Designing a nanobody against a DUF1902 domain protein

A lysine on one of the target's strands sits amid the starting nanobody's side chains, paired with aspartates and flanked by a tyrosine. It belongs to a DUF1902 domain-containing protein from Gammaproteobacteria, and the sequence here may be a single domain of it. All structures and binding effects below are computed predictions, with no experimental measurement behind them.

Target: MKKTFNLDHPKIKVPRVVDSVKHEIRKFLKKERKKPLPSDTKYWGFDCRCGQSEEAAAVVELPLLMETIDDLVANNVMTIYVEITAKAVKVEDSPR

Starting nanobody: EVQLVESGGGTVQPGGSLRLSCEVSGTTGIIDRMGWDRQAPGKQRELVATINSVGSTNYADSVKGRFAISRDKDKNTVYLEMNNLKPEDTAVYYCDVHIVDEERLRQTYSWGQGTQVTVSS

Numbering runs sequentially along each chain, without an antibody scheme. The lysine is target Lys42, and beyond it lie helices bearing basic residues (Arg26, Arg33, Lys34) and a greasy patch (Leu29, Leu62, Leu65, Met66). Each design makes replacements in the incumbent, the best binder so far, and is compared with it.

What Gln107→Phe does in CDR3, basically, is leave predicted binding as it was. The glutamine hydrogen-bonds to target Arg33, whereas the ring rests against Arg33, Phe46 and Leu62. Polar and nonpolar contacts seem to trade evenly here, and the starting design remains the incumbent.

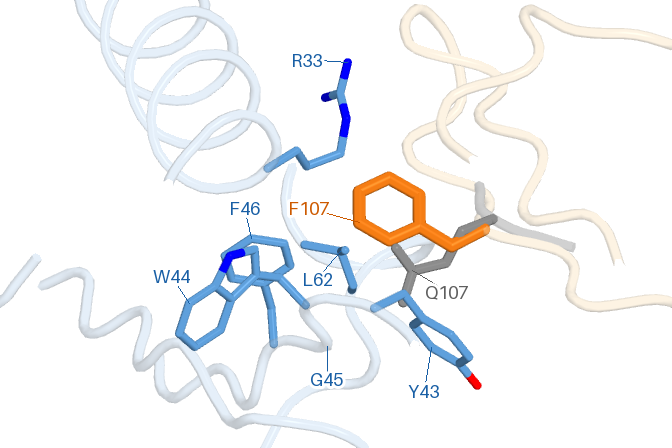
Gln107→Phe near target Arg33, Phe46 and Leu62, with the old side chain gray, the new one orange and target residues blue. Only one of the repeated predictions is pictured each time, with dashes for its possible hydrogen bonds; the description keeps to bonds found in a majority of the models.

As a result of Glu102→Arg/Tyr109→Leu, both in CDR3, predicted affinity decreases. Position 102 loses its backbone hydrogen bond to target Arg26 and brings positive charge toward a basic helix. Leucine still touches target Lys42 and Tyr43, but lacks the tyrosine's hydrogen bond to Lys42 and its reach to Ser94 and Pro95. Either replacement could be responsible, and neither is kept.

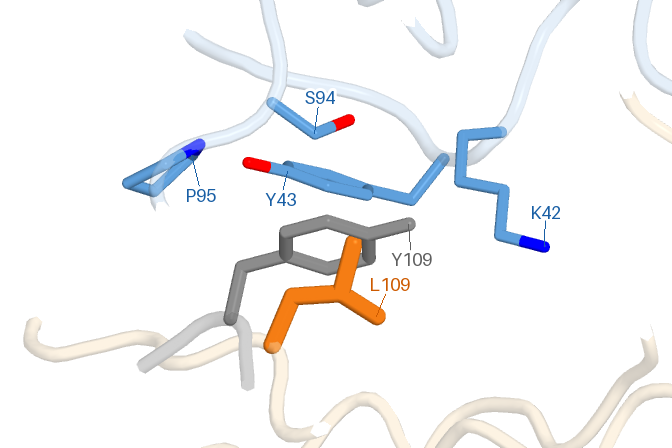
Tyr109→Leu beside target Lys42, Tyr43, Ser94 and Pro95.

Against the target, the Asn52→Asp form is predicted to perform on a par with the incumbent. This CDR2 asparagine only grazes target Lys34, and the aspartate makes no lasting contact. A nearby opposite charge does not guarantee a salt bridge, and Asn52 stays.

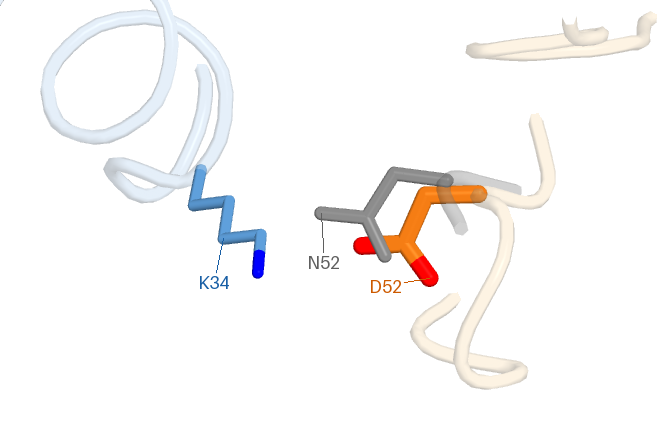
Asn52→Asp near target Lys34.

Arg106→Gln, in CDR3, essentially leaves modelled binding unchanged. The arginine brushes target Pro63 and the glutamine settles against it, but this added contact apparently matters little, so the incumbent stands.

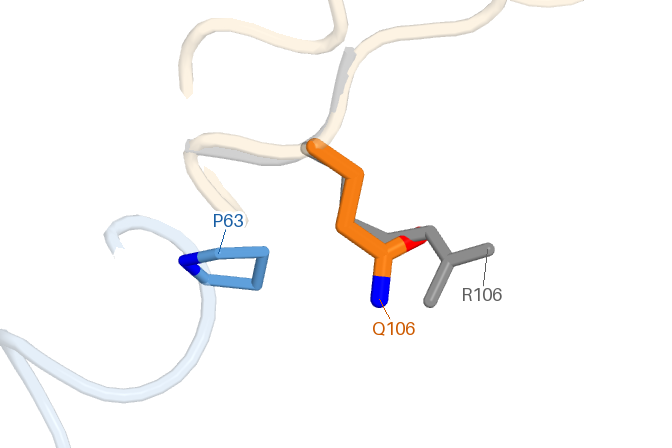
Arg106→Gln beside target Pro63.

With Leu105→Asn, predicted affinity falls. This CDR3 leucine nestles among target Leu29, Leu62, Leu65 and Met66. Asparagine keeps only Leu62, hydrogen-bonding to its backbone, and that bond probably cannot repay the loss of buried nonpolar surface. The leucine is retained.

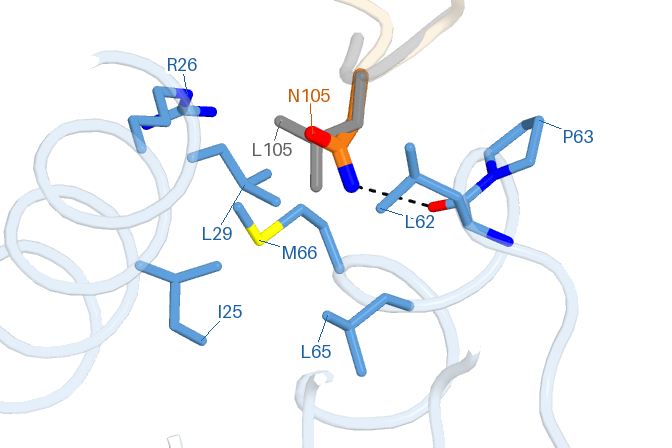
Leu105→Asn among target Leu29, Leu62, Leu65 and Met66.

The Arg33→Tyr form, altered in the binder's CDR1, is expected to bind about as well as the incumbent. The arginine lies against target Leu37 and Tyr43. Tyrosine keeps Tyr43 and hydrogen-bonds to Lys42 but leaves Leu37, an apparently even exchange that is not adopted.

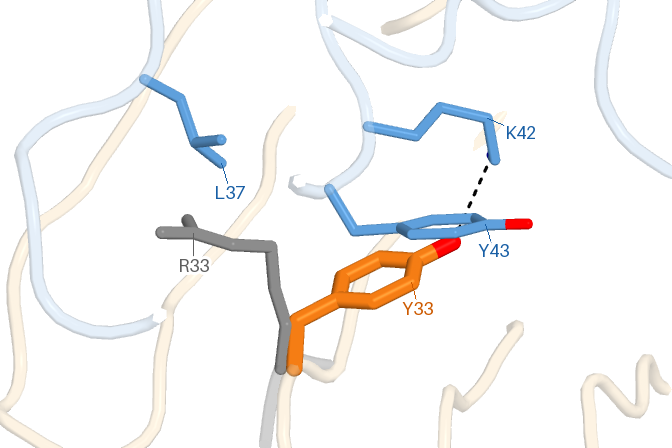
Binder Arg33→Tyr near target Leu37, Lys42 and Tyr43.

What Glu103→Trp/Thr108→Ile does in CDR3 is boost predicted binding. Tryptophan preserves the backbone hydrogen bond to target Arg26 and also lies against that residue, a pairing that suits an aromatic ring and an arginine. Position 108 has no persistent target contact before or after. The tryptophan offers the more visible explanation, but the replacements are not tested apart. Both enter the new incumbent.

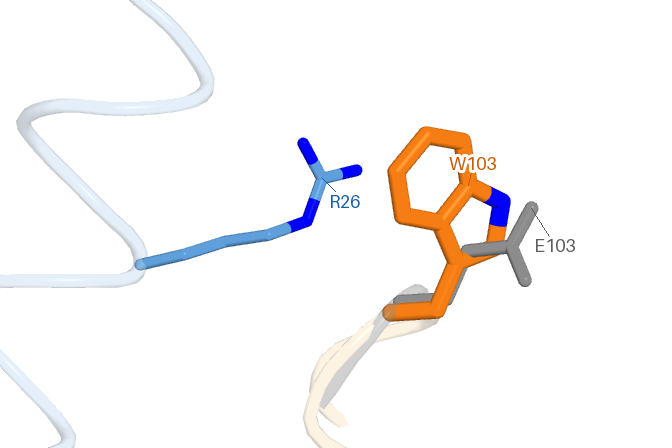
Glu103→Trp beside target Arg26.

As a result of Asp96→Glu in CDR3, computed affinity decreases. Both acids form a salt bridge with target Lys42, and the longer one also presses against it, while binder Leu47 loses touch with that lysine. The extra length may crowd this arrangement, though the contacts do not clearly explain the drop. Asp96 stays.

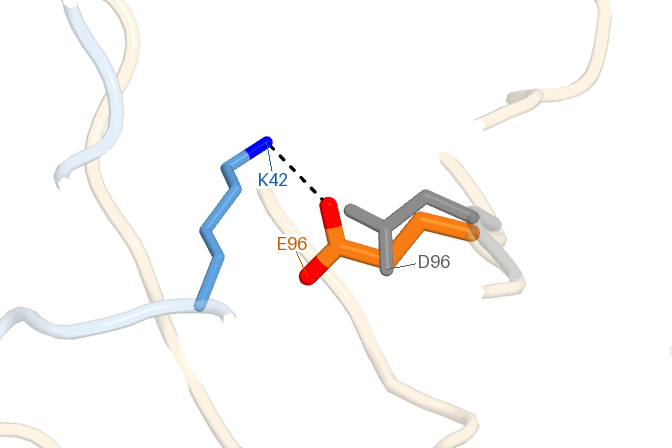
Binder Asp96→Glu beside target Lys42.

Against the target, the His98→Leu form is predicted to outperform the incumbent, and it takes over. Both side chains at this CDR3 position lean on target Tyr43, but leucine has no polar atoms to strip of water, which may make it cheaper to bury. Elsewhere, binder Asp32 and Asp37 gain salt bridges to target Arg33 and Arg96, respectively.

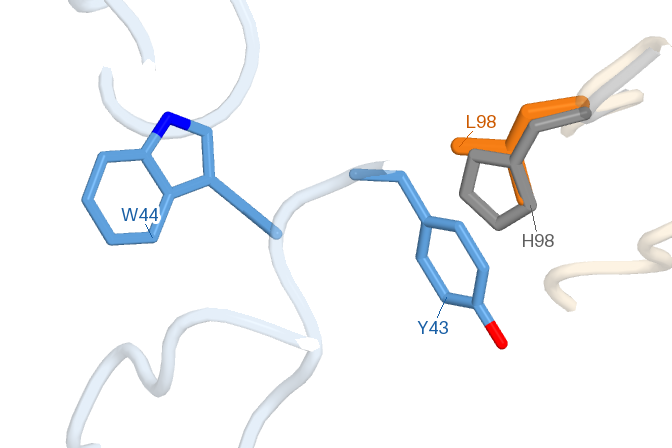
His98→Leu near target Tyr43 and Trp44.

Val100→Glu/Tyr109→Arg, both in CDR3, sharply reduces predicted binding and is discarded. Glutamate keeps the valine's contact with target Arg33 and adds a salt bridge, but binder Asp32 loses its own hold there. Arginine at 109 gives up the hydrogen bond to target Lys42 and the contact with Pro95, and puts a positive charge beside the lysine. Repulsion is a plausible cause, although the glutamate may share the blame.

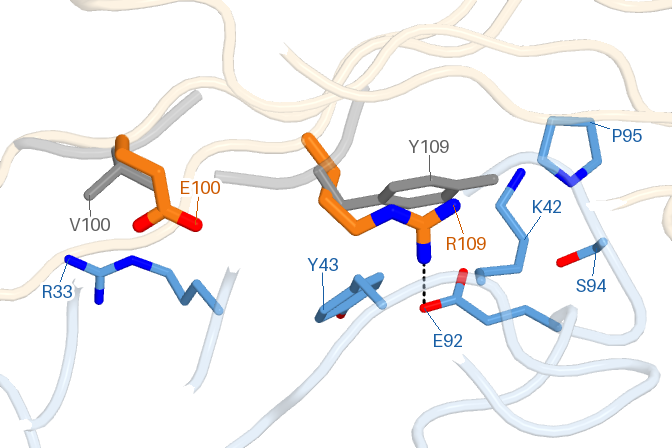
Tyr109→Arg and Val100→Glu with target Arg33, Lys42, Tyr43 and Pro95.

With Arg33→Val in the binder, predicted affinity increases. In the incumbent this arginine lies along target Lys42 and Tyr43. Valine instead meets target Leu37, whose backbone gains a hydrogen bond from binder Asn58. Since uncharged tyrosine brought no gain earlier, a compact nonpolar fit probably matters beyond simply removing the charge. This design becomes the incumbent.

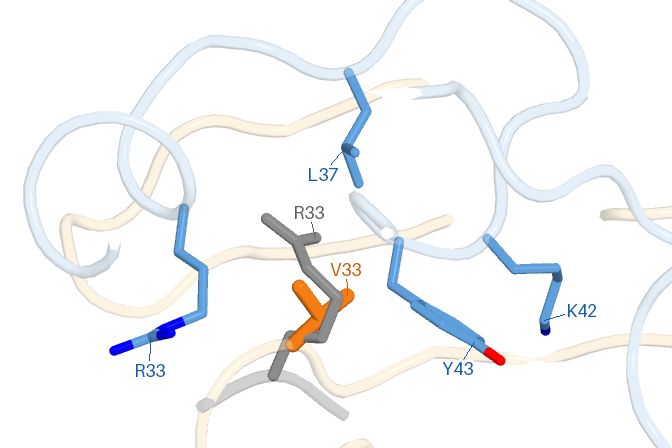
Binder Arg33→Val near target Arg33, Leu37, Lys42 and Tyr43.

The Leu105→Phe/Tyr109→Arg form is expected to bind less well than the incumbent. Phenylalanine keeps target Leu62, Leu65 and Met66, loses Leu29, and extends to Lys22, Ile25 and Arg26. Arginine again replaces a hydrogen bond to target Lys42 with like charge. Every design lacking Tyr109 has fared worse, which casts suspicion on that position, but each carries a second replacement. The phenylalanine's own effect is unresolved, and neither change is kept.

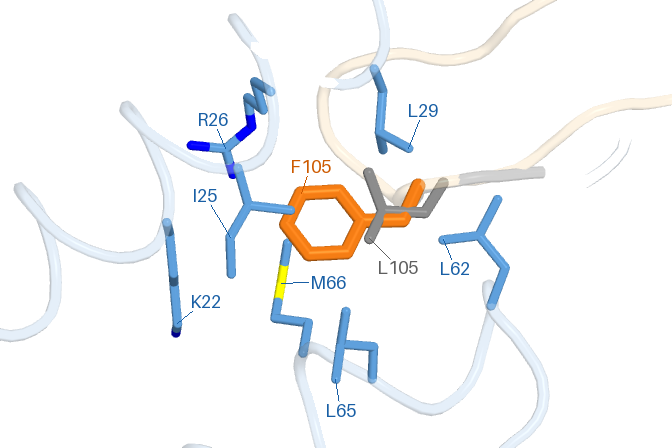
Leu105→Phe among target Lys22, Ile25, Arg26, Leu29, Leu62, Leu65 and Met66.

What Ser53→Asn does, in short, is leave predicted binding where it was. This CDR2 serine hardly reaches target Lys34, and asparagine finds no stable partner, so little is gained or lost. Serine remains.

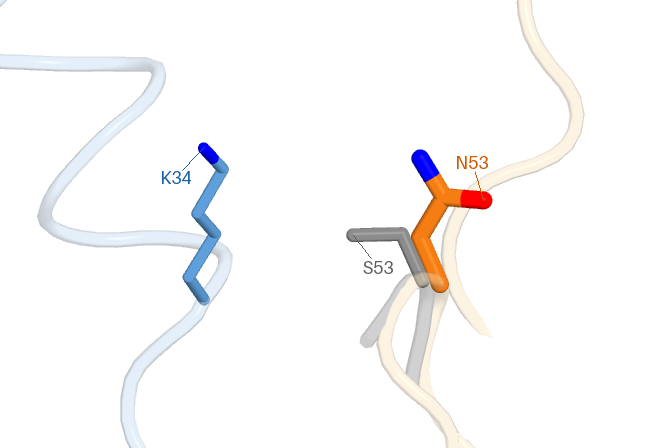
Ser53→Asn near target Lys34.

As a result of Asp96→Glu/Arg106→Leu, modelled affinity holds, and so does the incumbent. Either acid at binder position 96 now bridges both target Lys42 and Arg96, and either residue at 106 touches target Pro63. Glutamate alone was unfavorable earlier. The leucine may compensate, or the changed surroundings may accommodate a longer acid, and this design cannot tell us which.

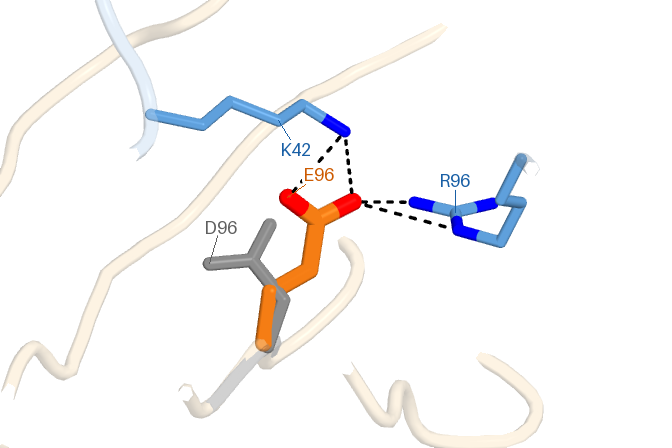
Binder Asp96→Glu between target Lys42 and Arg96.

Against the target, the Asp32→Glu form is predicted to match the incumbent. The longer CDR1 acid keeps contact with target Arg33 and gains a salt bridge to Lys34, but binder Glu102 loses its bridge to Arg33. The charge pairings seem merely to be redistributed, and Asp32 stays.

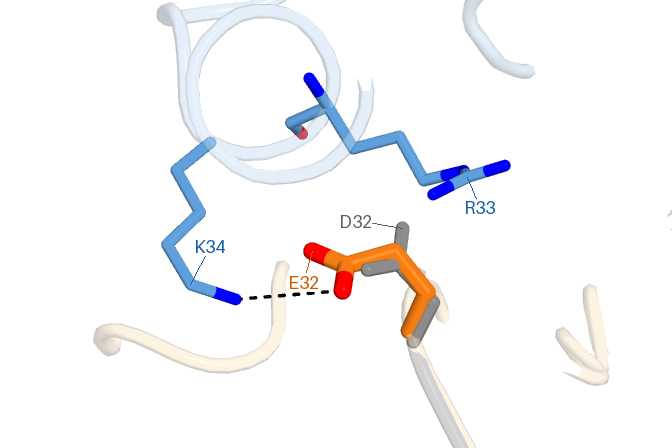
Asp32→Glu beside target Arg33 and Lys34.

Ser53→Leu makes essentially no difference to computed binding and is not adopted. Leucine loses the serine's faint touch on target Lys34 and finds nothing in its place. With polar and nonpolar replacements both neutral, this position appears peripheral.

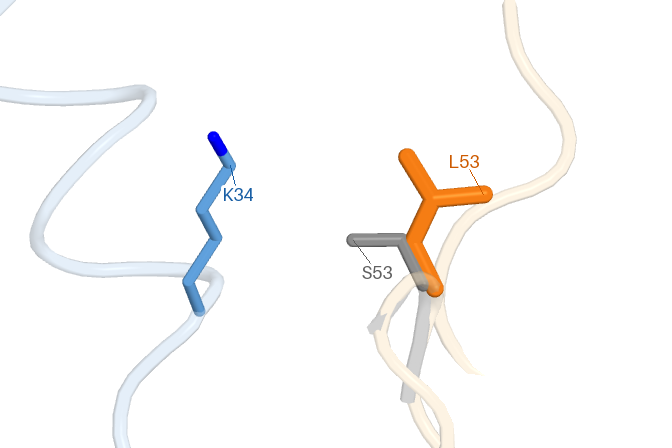
Ser53→Leu near target Lys34.

With Ser56→Thr in CDR2, predicted affinity stays level. Serine skims target Pro36, while threonine, a methyl group larger, rests on it. The added contact is probably too small to matter, and the incumbent is unchanged.

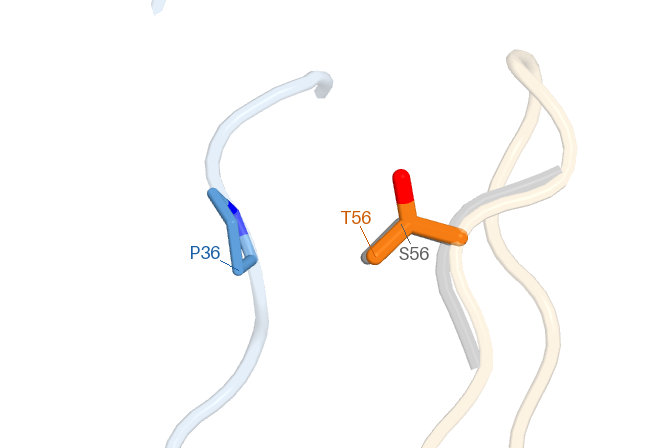
Ser56→Thr beside target Pro36.

The best design overall carries Arg33→Val/His98→Leu/Glu103→Trp/Thr108→Ile. It is predicted to bind far better than the starting nanobody, and its interface is modelled with confidence.

Final nanobody: EVQLVESGGGTVQPGGSLRLSCEVSGTTGIIDVMGWDRQAPGKQRELVATINSVGSTNYADSVKGRFAISRDKDKNTVYLEMNNLKPEDTAVYYCDVLIVDEWRLRQIYSWGQGTQVTVSS

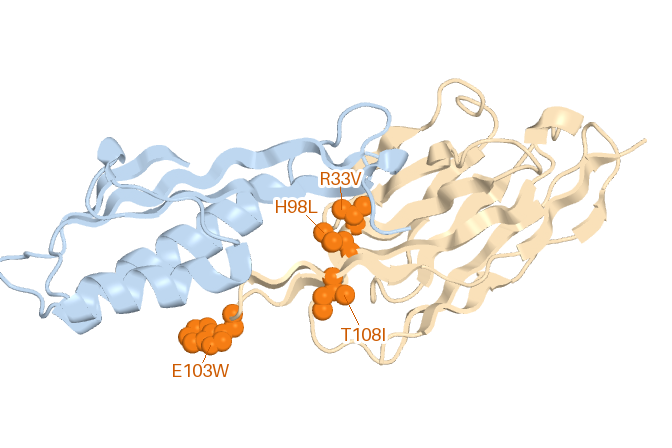
The final complex, with the target pale blue, the binder pale orange and side chains that differ from the start as orange spheres.

For this target, the predictions favor a binder that meets basic residues with acids and aromatic rings, and nonpolar surfaces with aliphatic side chains. Binder Asp37 and Asp96 pair with target Lys42 and Arg96, while binder Tyr109 hydrogen-bonds to Lys42 and covers Tyr43 and Pro95. Leucine at binder position 105 suits the greasy helical patch, leucine at 98 suits target Tyr43, and valine at 33 suits target Leu37. Binder Glu102 and Trp103 engage target Arg26, with the tryptophan favored only as tested, alongside Ile108.

The predictions argue against a small polar residue at binder position 105 and against lengthening Asp96 on its own. Less certainly, since the evidence comes from paired replacements, they disfavor losing Tyr109 or placing arginine at 102 or 109, near the target's own positive charges. Binder positions 32, 52, 53, 56, 106 and 107 tolerate the replacements tried without a predicted gain, even where a new contact appears.